# A nanobody against a DUF1488 family protein

The binder covered a patch of β-strands, loops and helix on a DUF1488 family protein from Pseudomonadota, where hydrophobic side chains lay alongside polar and charged ones. The target sequence may be a single domain of that protein. All structures and outcomes here were computed from predicted complexes, and none was measured.

Target sequence: MIEPNQTAFILKVTRPDEAELSGQLVIFYAAITSSEEEALAIVRRAVKADAAVEPTGVRLSQQTASALVLEAGLARAL

Starting nanobody: QVQLQESGGGLVQAGGSLRLSCAASGSILRNELYGWYRQAPGKQREFVAISIFLVTEYAGSVKGRFTISRDNAKNTVYLQMNSLEPEDTAVYYCNVDDAYGEYWGQGTQVTVSA

Numbering runs sequentially along each chain rather than following an antibody scheme.

In the starting model, the binder's CDR1 lay against target Leu21, Val26 and Phe28 and formed a salt bridge to Glu20. CDR2 reached target Phe28, Val58, Leu60, Ser61, Thr64 and Leu68, while CDR3 met Lys12, Ser22 and Phe28. All changes were in the binder, and each design was compared with the working design, the best up to that point.

## Leu29Val/Ile50Arg

Leu29Val/Ile50Arg drew a verdict of a large predicted loss. Leu29 in CDR1 had rested on target Leu21, and Ile50 in CDR2 on target Val58. The variant could not be placed reliably. A long, charged arginine seemed a poor partner for valine, but the changes were not separated.

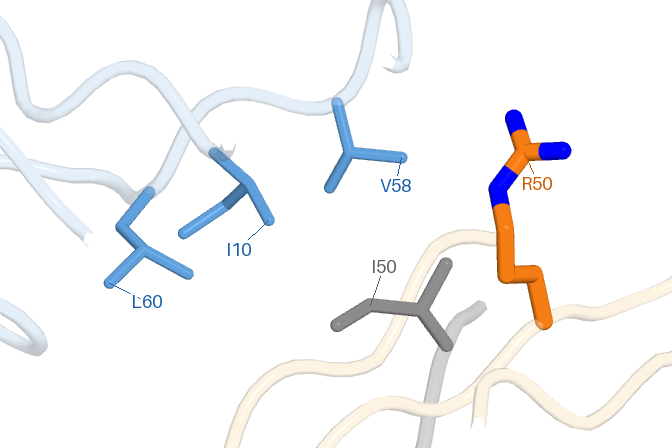
Ile50Arg near target Ile10, Val58 and Leu60, with the old side chain gray, the new one orange and target residues blue. Here and below, any dashes link polar atoms that lie close in one sampled model; the discussion ignores those that don't recur across predictions.

## Leu29Val/Leu33Asn/Asp97Glu

With Leu29Val/Leu33Asn/Asp97Glu, the binder was predicted to bind less strongly. Besides shortening Leu29 over target Leu21, this put a polar amide where Leu33 in CDR1 had met target Phe28. It also lengthened Asp97, the CDR3 residue that lay against Phe28 and formed a salt bridge with target Lys12. No dependable pose emerged, and any of these changes could have contributed.

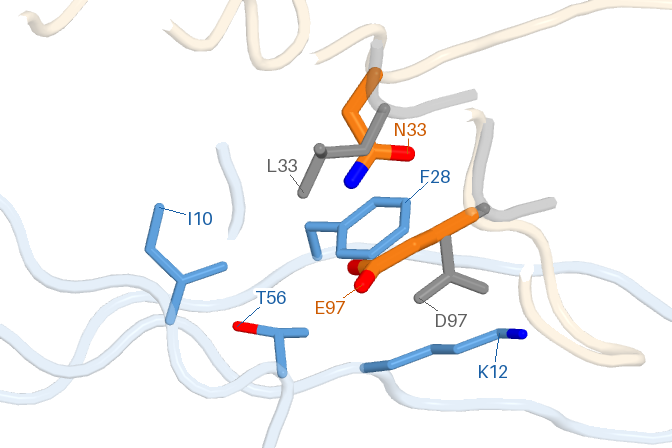
Asp97Glu and Leu33Asn laid onto the earlier pose, near target Ile10, Lys12, Phe28 and Thr56.

## Leu29Ser/Glu57Asp/Gly101Ala

My read on Leu29Ser/Glu57Asp/Gly101Ala was probably no real difference in predicted affinity. In CDR2, Asp57 preserved the glutamate's hydrogen bonds to target Ser61, its backbone and Thr64, and added packing on Thr64. Binder Ile52 picked up target Ile10 and Leu78. However, Ser29 gave up target Leu21, and binder Val55 left target Leu68. Position 101 in CDR3 only grazed target Lys12 either way. Gains and losses may have cancelled, and the starting sequence stayed.

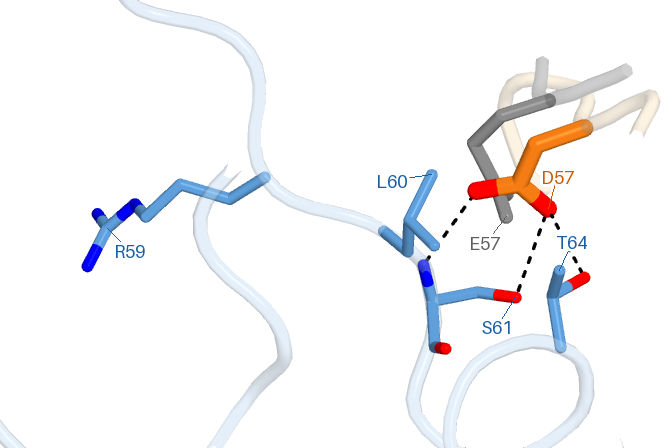
Glu57Asp beside target Arg59, Leu60, Ser61 and Thr64.

## Ile52Val/Asp98Thr/Tyr100Arg

For Ile52Val/Asp98Thr/Tyr100Arg, the computed verdict was a loss. Ile52 had leaned on target Phe28. In CDR3, Asp98 had made a backbone hydrogen bond to target Lys12, and Tyr100 had covered target Ser22. Less hydrophobic bulk or a new positive charge might have been costly, but the pose was too uncertain to tell.

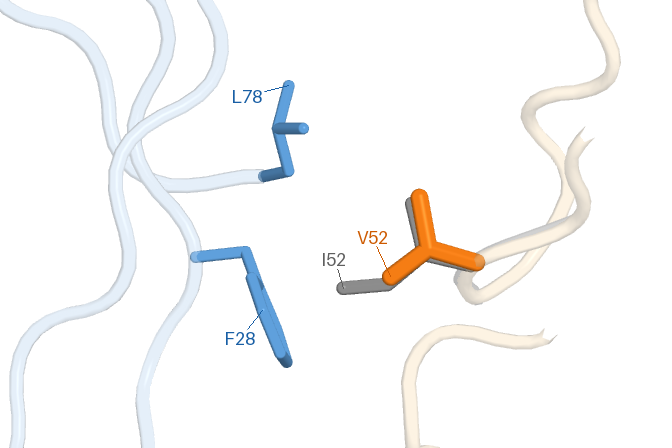
Ile52Val near target Phe28 and Leu78.

## Asp98Leu

Given Asp98Leu, the binder was expected to bind far less strongly. The variant had no trustworthy pose. Asp98 had bonded to target Lys12 through the backbone, which leucine could also do, so the contacts did not explain the loss. The side chain may have influenced the shape or solvation of CDR3.

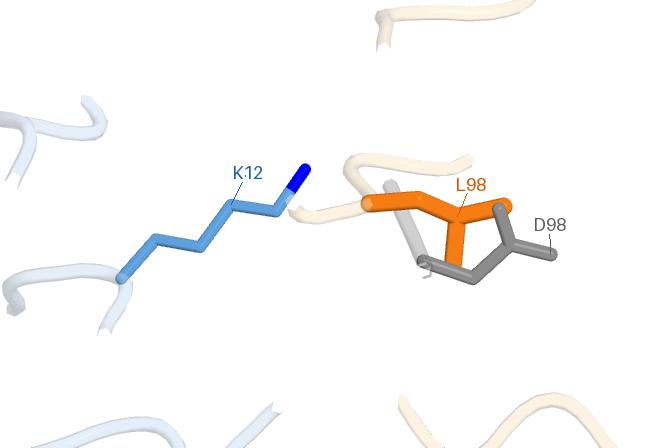
Asp98Leu laid onto the earlier pose, beside target Lys12.

## Gly101Ser

I read Gly101Ser as a probable loss in predicted affinity. Gly101 had only brushed target Lys12, yet the serine variant lacked a convincing placement. Glycine permits backbone angles that other residues resist, so the cause may have lain within the loop.

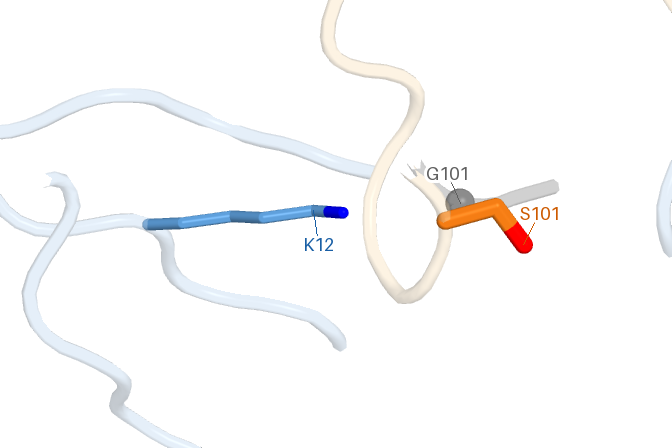
Gly101Ser laid onto the earlier pose, near target Lys12.

## Glu57Asp

Glu57Asp alone earned a verdict of a predicted gain. The shorter acid kept the hydrogen bonds to target Ser61, its backbone and Thr64. It still packed on Leu60, and now on Thr64 in place of Ser61. Binder Ile52 gained target Ile10 and Leu78, while Leu29 lost target Leu21. Aspartate plausibly held the same polar partners with less flexibility and let CDR2 sit closer. This became the working design.

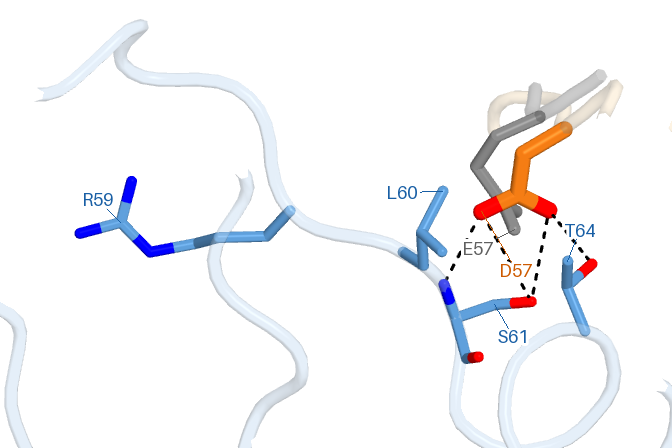
Glu57Asp among target Arg59, Leu60, Ser61 and Thr64.

## Asn31Asp/Asp57Glu

After Asn31Asp/Asp57Glu, predicted binding was much weaker. Asn31 in CDR1 had hydrogen-bonded to the backbone of target Val26, and aspartate could not act as a side-chain donor there. Restoring Glu57 also undid the previous gain at target Ser61 and Thr64. Without a reliable pose, neither share of the loss could be established.

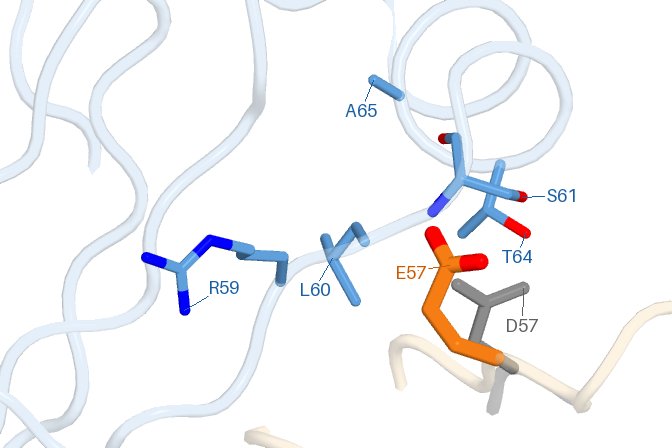
Asp57Glu laid onto the earlier pose, near target Arg59, Leu60, Ser61, Thr64 and Ala65.

## Asn31Met/Val55Phe/Asp98Tyr

My reading of Asn31Met/Val55Phe/Asp98Tyr was probably a large drop in predicted affinity. Methionine removed the amide near target Val26. Aromatic rings replaced Val55, which had nestled against target Leu60 and Leu68, and Asp98, beside target Lys12. The complex could not be modelled confidently, and crowding was only one possible cause.

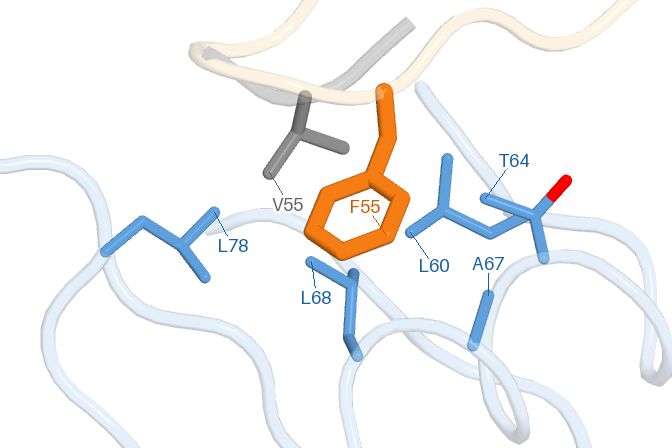
Val55Phe near target Leu60, Thr64, Ala67, Leu68 and Leu78.

## Asp97Asn/Asp98Thr

The computed verdict on Asp97Asn/Asp98Thr was a gain. Asn97 exchanged the salt bridge with target Lys12 for a hydrogen bond and stayed packed on Lys12 and Phe28. Thr98 retained the backbone bond to Lys12, and binder Ala99 settled onto target Val26. Neutral polar groups may have been cheaper to bury beside this hydrophobic surface than acids. Neither change was isolated, and both joined the working design.

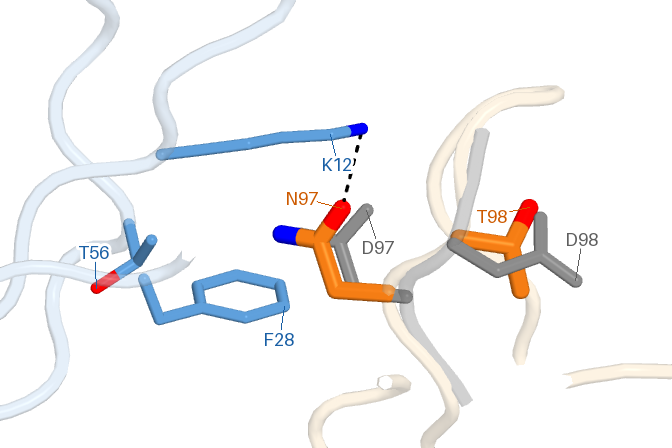
Asp97Asn and Asp98Thr near target Lys12, Phe28 and Thr56.

## Thr56Tyr/Gly101Ala

Carrying Thr56Tyr/Gly101Ala, the binder was predicted to bind much less strongly. Binder position 56, in CDR2, scarcely reached target Thr64 before or after. Position 101 moved from skimming target Lys12 to skimming Val26. Such marginal contacts did not account for the loss.

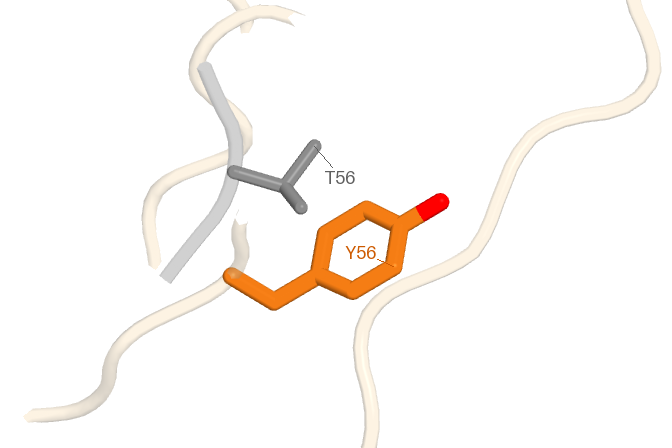
Thr56Tyr, with no target residue close enough to be drawn.

## Asn31Gly/Glu32Ala/Leu33Met

I took Asn31Gly/Glu32Ala/Leu33Met to be a probable gain in predicted affinity. Asn31 had by then only slight contact with target Val26 and Phe28, as Glu32 had with Phe28, and their smaller replacements stayed equally peripheral. Met33 kept leucine's packing on target Phe28 and Val58 and also reached target Thr56. Its longer, flexible chain may have fitted the strand surface better, although the trimmed neighbors could also have helped. All three were carried forward.

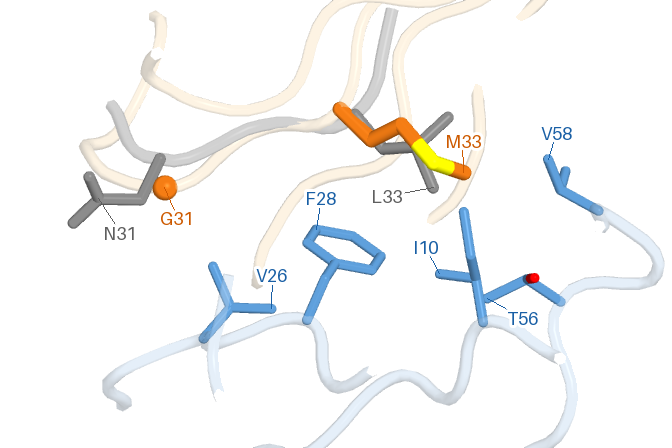
Leu33Met and Asn31Gly near target Ile10, Val26, Phe28, Thr56 and Val58.

## Asp57Val/Asn97Tyr

Asp57Val/Asn97Tyr received a verdict of a large predicted loss. Valine could not make Asp57's side-chain hydrogen bonds to target Ser61 and Thr64, and tyrosine was much bulkier than the asparagine fitted against target Lys12 and Phe28. No credible pose was found, perhaps because both polar anchors were disturbed at once.

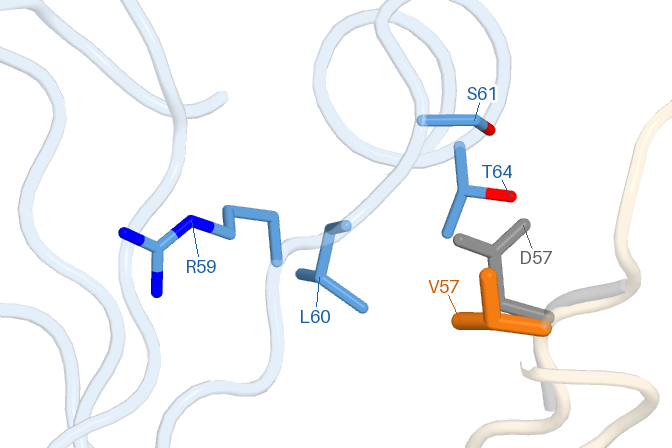
Asp57Val laid onto the earlier pose, beside target Arg59, Leu60, Ser61 and Thr64.

## Val55Phe

With Val55Phe alone, the binder was expected to bind less strongly. Valine had touched target Leu68, and the ring spread across Thr64, Leu68 and Leu78. Meanwhile, binder Ile52 lost target Ile10, and Asp57 lost its packing on target Ser61. The larger side chain seemed to win contacts by displacing the rest of CDR2.

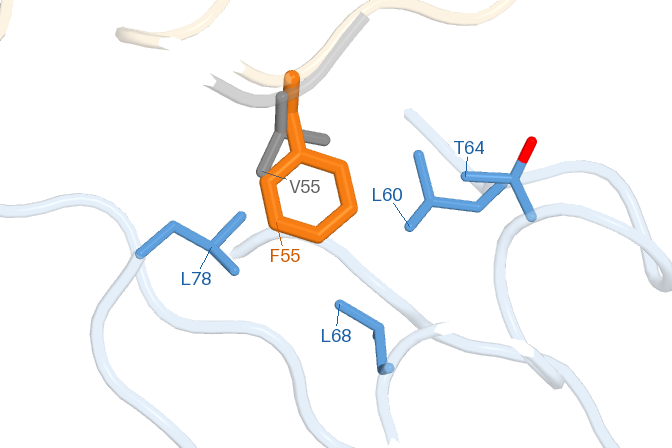
Val55Phe against target Leu60, Thr64, Leu68 and Leu78.

## Leu29Ser/Tyr100Thr

My read on Leu29Ser/Tyr100Thr was probably an improvement in predicted affinity. Leu29 had been only grazing target Leu21 and Ser22, and serine likewise grazed Val26. Thr100 gave up most of tyrosine's contact with target Ser22, while binder Met33 gained target Ile10. Less bulk at the rim may have let the center seat better. The pair entered the working design, with neither change credited alone.

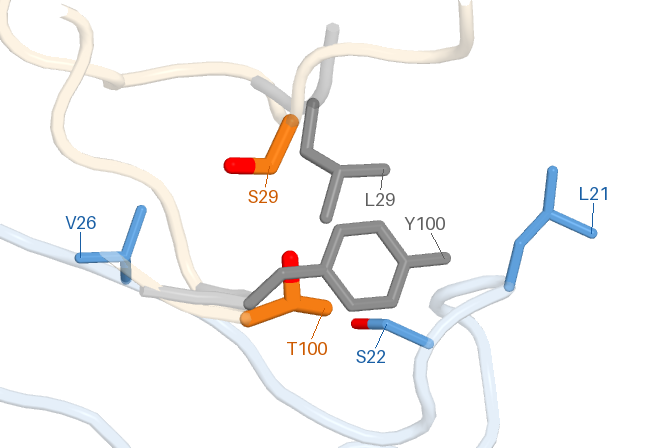
Tyr100Thr and Leu29Ser near target Leu21, Ser22 and Val26.

## Asp57Gln

On Asp57Gln, the computed verdict was a large loss. Glutamine kept the hydrogen bonds to target Ser61 and Thr64 and added one to the backbone of Arg59. Yet it stopped packing on Thr64, while binder Met33 lost target Ile10 and Ile50 lost target Val58. As with glutamate, the extra length may have held the binder away from the surface, and the missing charge could have added to the cost.

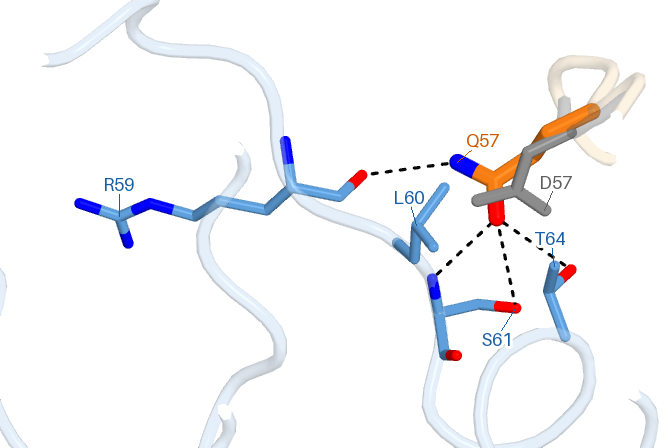
Asp57Gln beside target Arg59, Leu60, Ser61 and Thr64.

## Thr98Ile/Ala99Tyr

Changed by Thr98Ile/Ala99Tyr, the binder was predicted to bind far less strongly. Ile98 preserved the backbone bond to target Lys12. Ala99 had sat on target Gln24 and Val26, whereas tyrosine lay on Ser22 and Gln24, and binder Met33 lost target Ile10. The ring may have been too large. Isoleucine was also suspect, given the earlier result with leucine at 98.

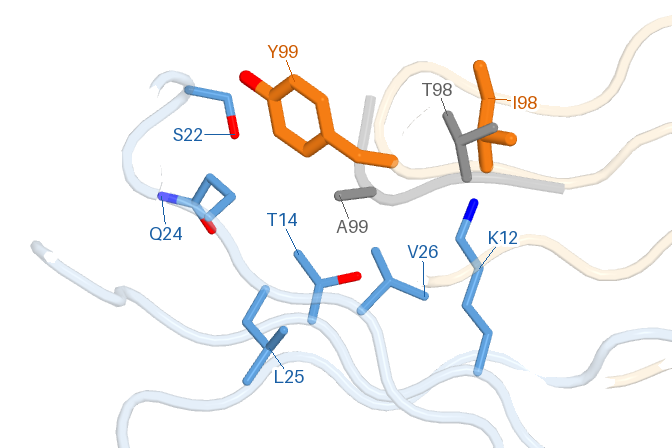
Ala99Tyr and Thr98Ile near target Lys12, Thr14, Ser22, Gln24, Leu25 and Val26.

## Thr56Tyr

I read Thr56Tyr alone as probably making no real difference to predicted affinity. Both side chains made only glancing contact with target Thr64, and threonine stayed. This cast suspicion on Gly101Ala in the earlier pairing. However, the working design had changed since then, and Gly101Ala had also appeared in a neutral combination.

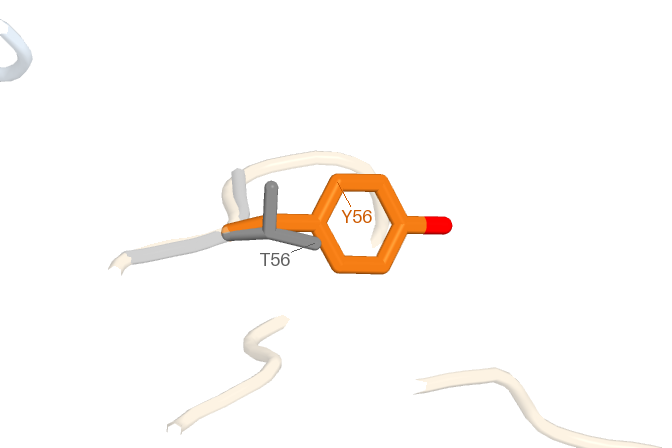
Thr56Tyr, with no target residue near enough to appear.

## The resulting design and what the target favored

The best design carried Leu29Ser/Asn31Gly/Glu32Ala/Leu33Met/Glu57Asp/Asp97Asn/Asp98Thr/Tyr100Thr. It was predicted to bind far better than the starting nanobody, with a confidently modelled interface.

Final sequence: QVQLQESGGGLVQAGGSLRLSCAASGSISRGAMYGWYRQAPGKQREFVAISIFLVTDYAGSVKGRFTISRDNAKNTVYLQMNSLEPEDTAVYYCNVNTATGEYWGQGTQVTVSA

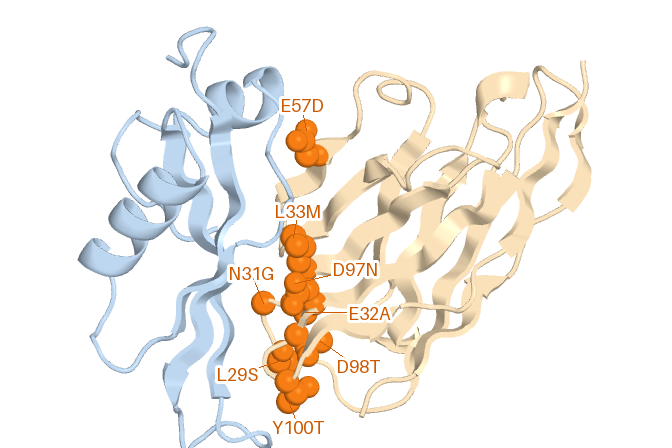
The whole final complex, with the target pale blue, the binder pale orange and side chains that differ from the start as orange spheres.

The predictions favored a hydrophobic center of moderately sized side chains. Binder Met33 covered target Ile10, Phe28, Thr56 and Val58. Ile50 met target Val58, Ile52 met Phe28 and Leu78, and Val55 met Leu68.

Short polar residues flanked that center. The clearest preference was for aspartate at binder position 57, hydrogen-bonded to target Ser61 and Thr64. At target Lys12, the neutral pair Asn97 and Thr98 was favored over the original acids, with the small Ala99 resting on target Gln24 and Val26. Small residues also suited rim positions 29, 31, 32 and 100, though that evidence came from combined changes.

The predictions argued most directly against longer side chains at 57, phenylalanine at 55, leucine at 98 and serine in place of Gly101. Arginine at 50, asparagine at 33 and tyrosine at 97, 98 or 99 appeared only in losing combinations and warranted caution. Overall, the models favored compact side chains that left the hydrophobic center closely seated, even over larger ones that made additional contacts.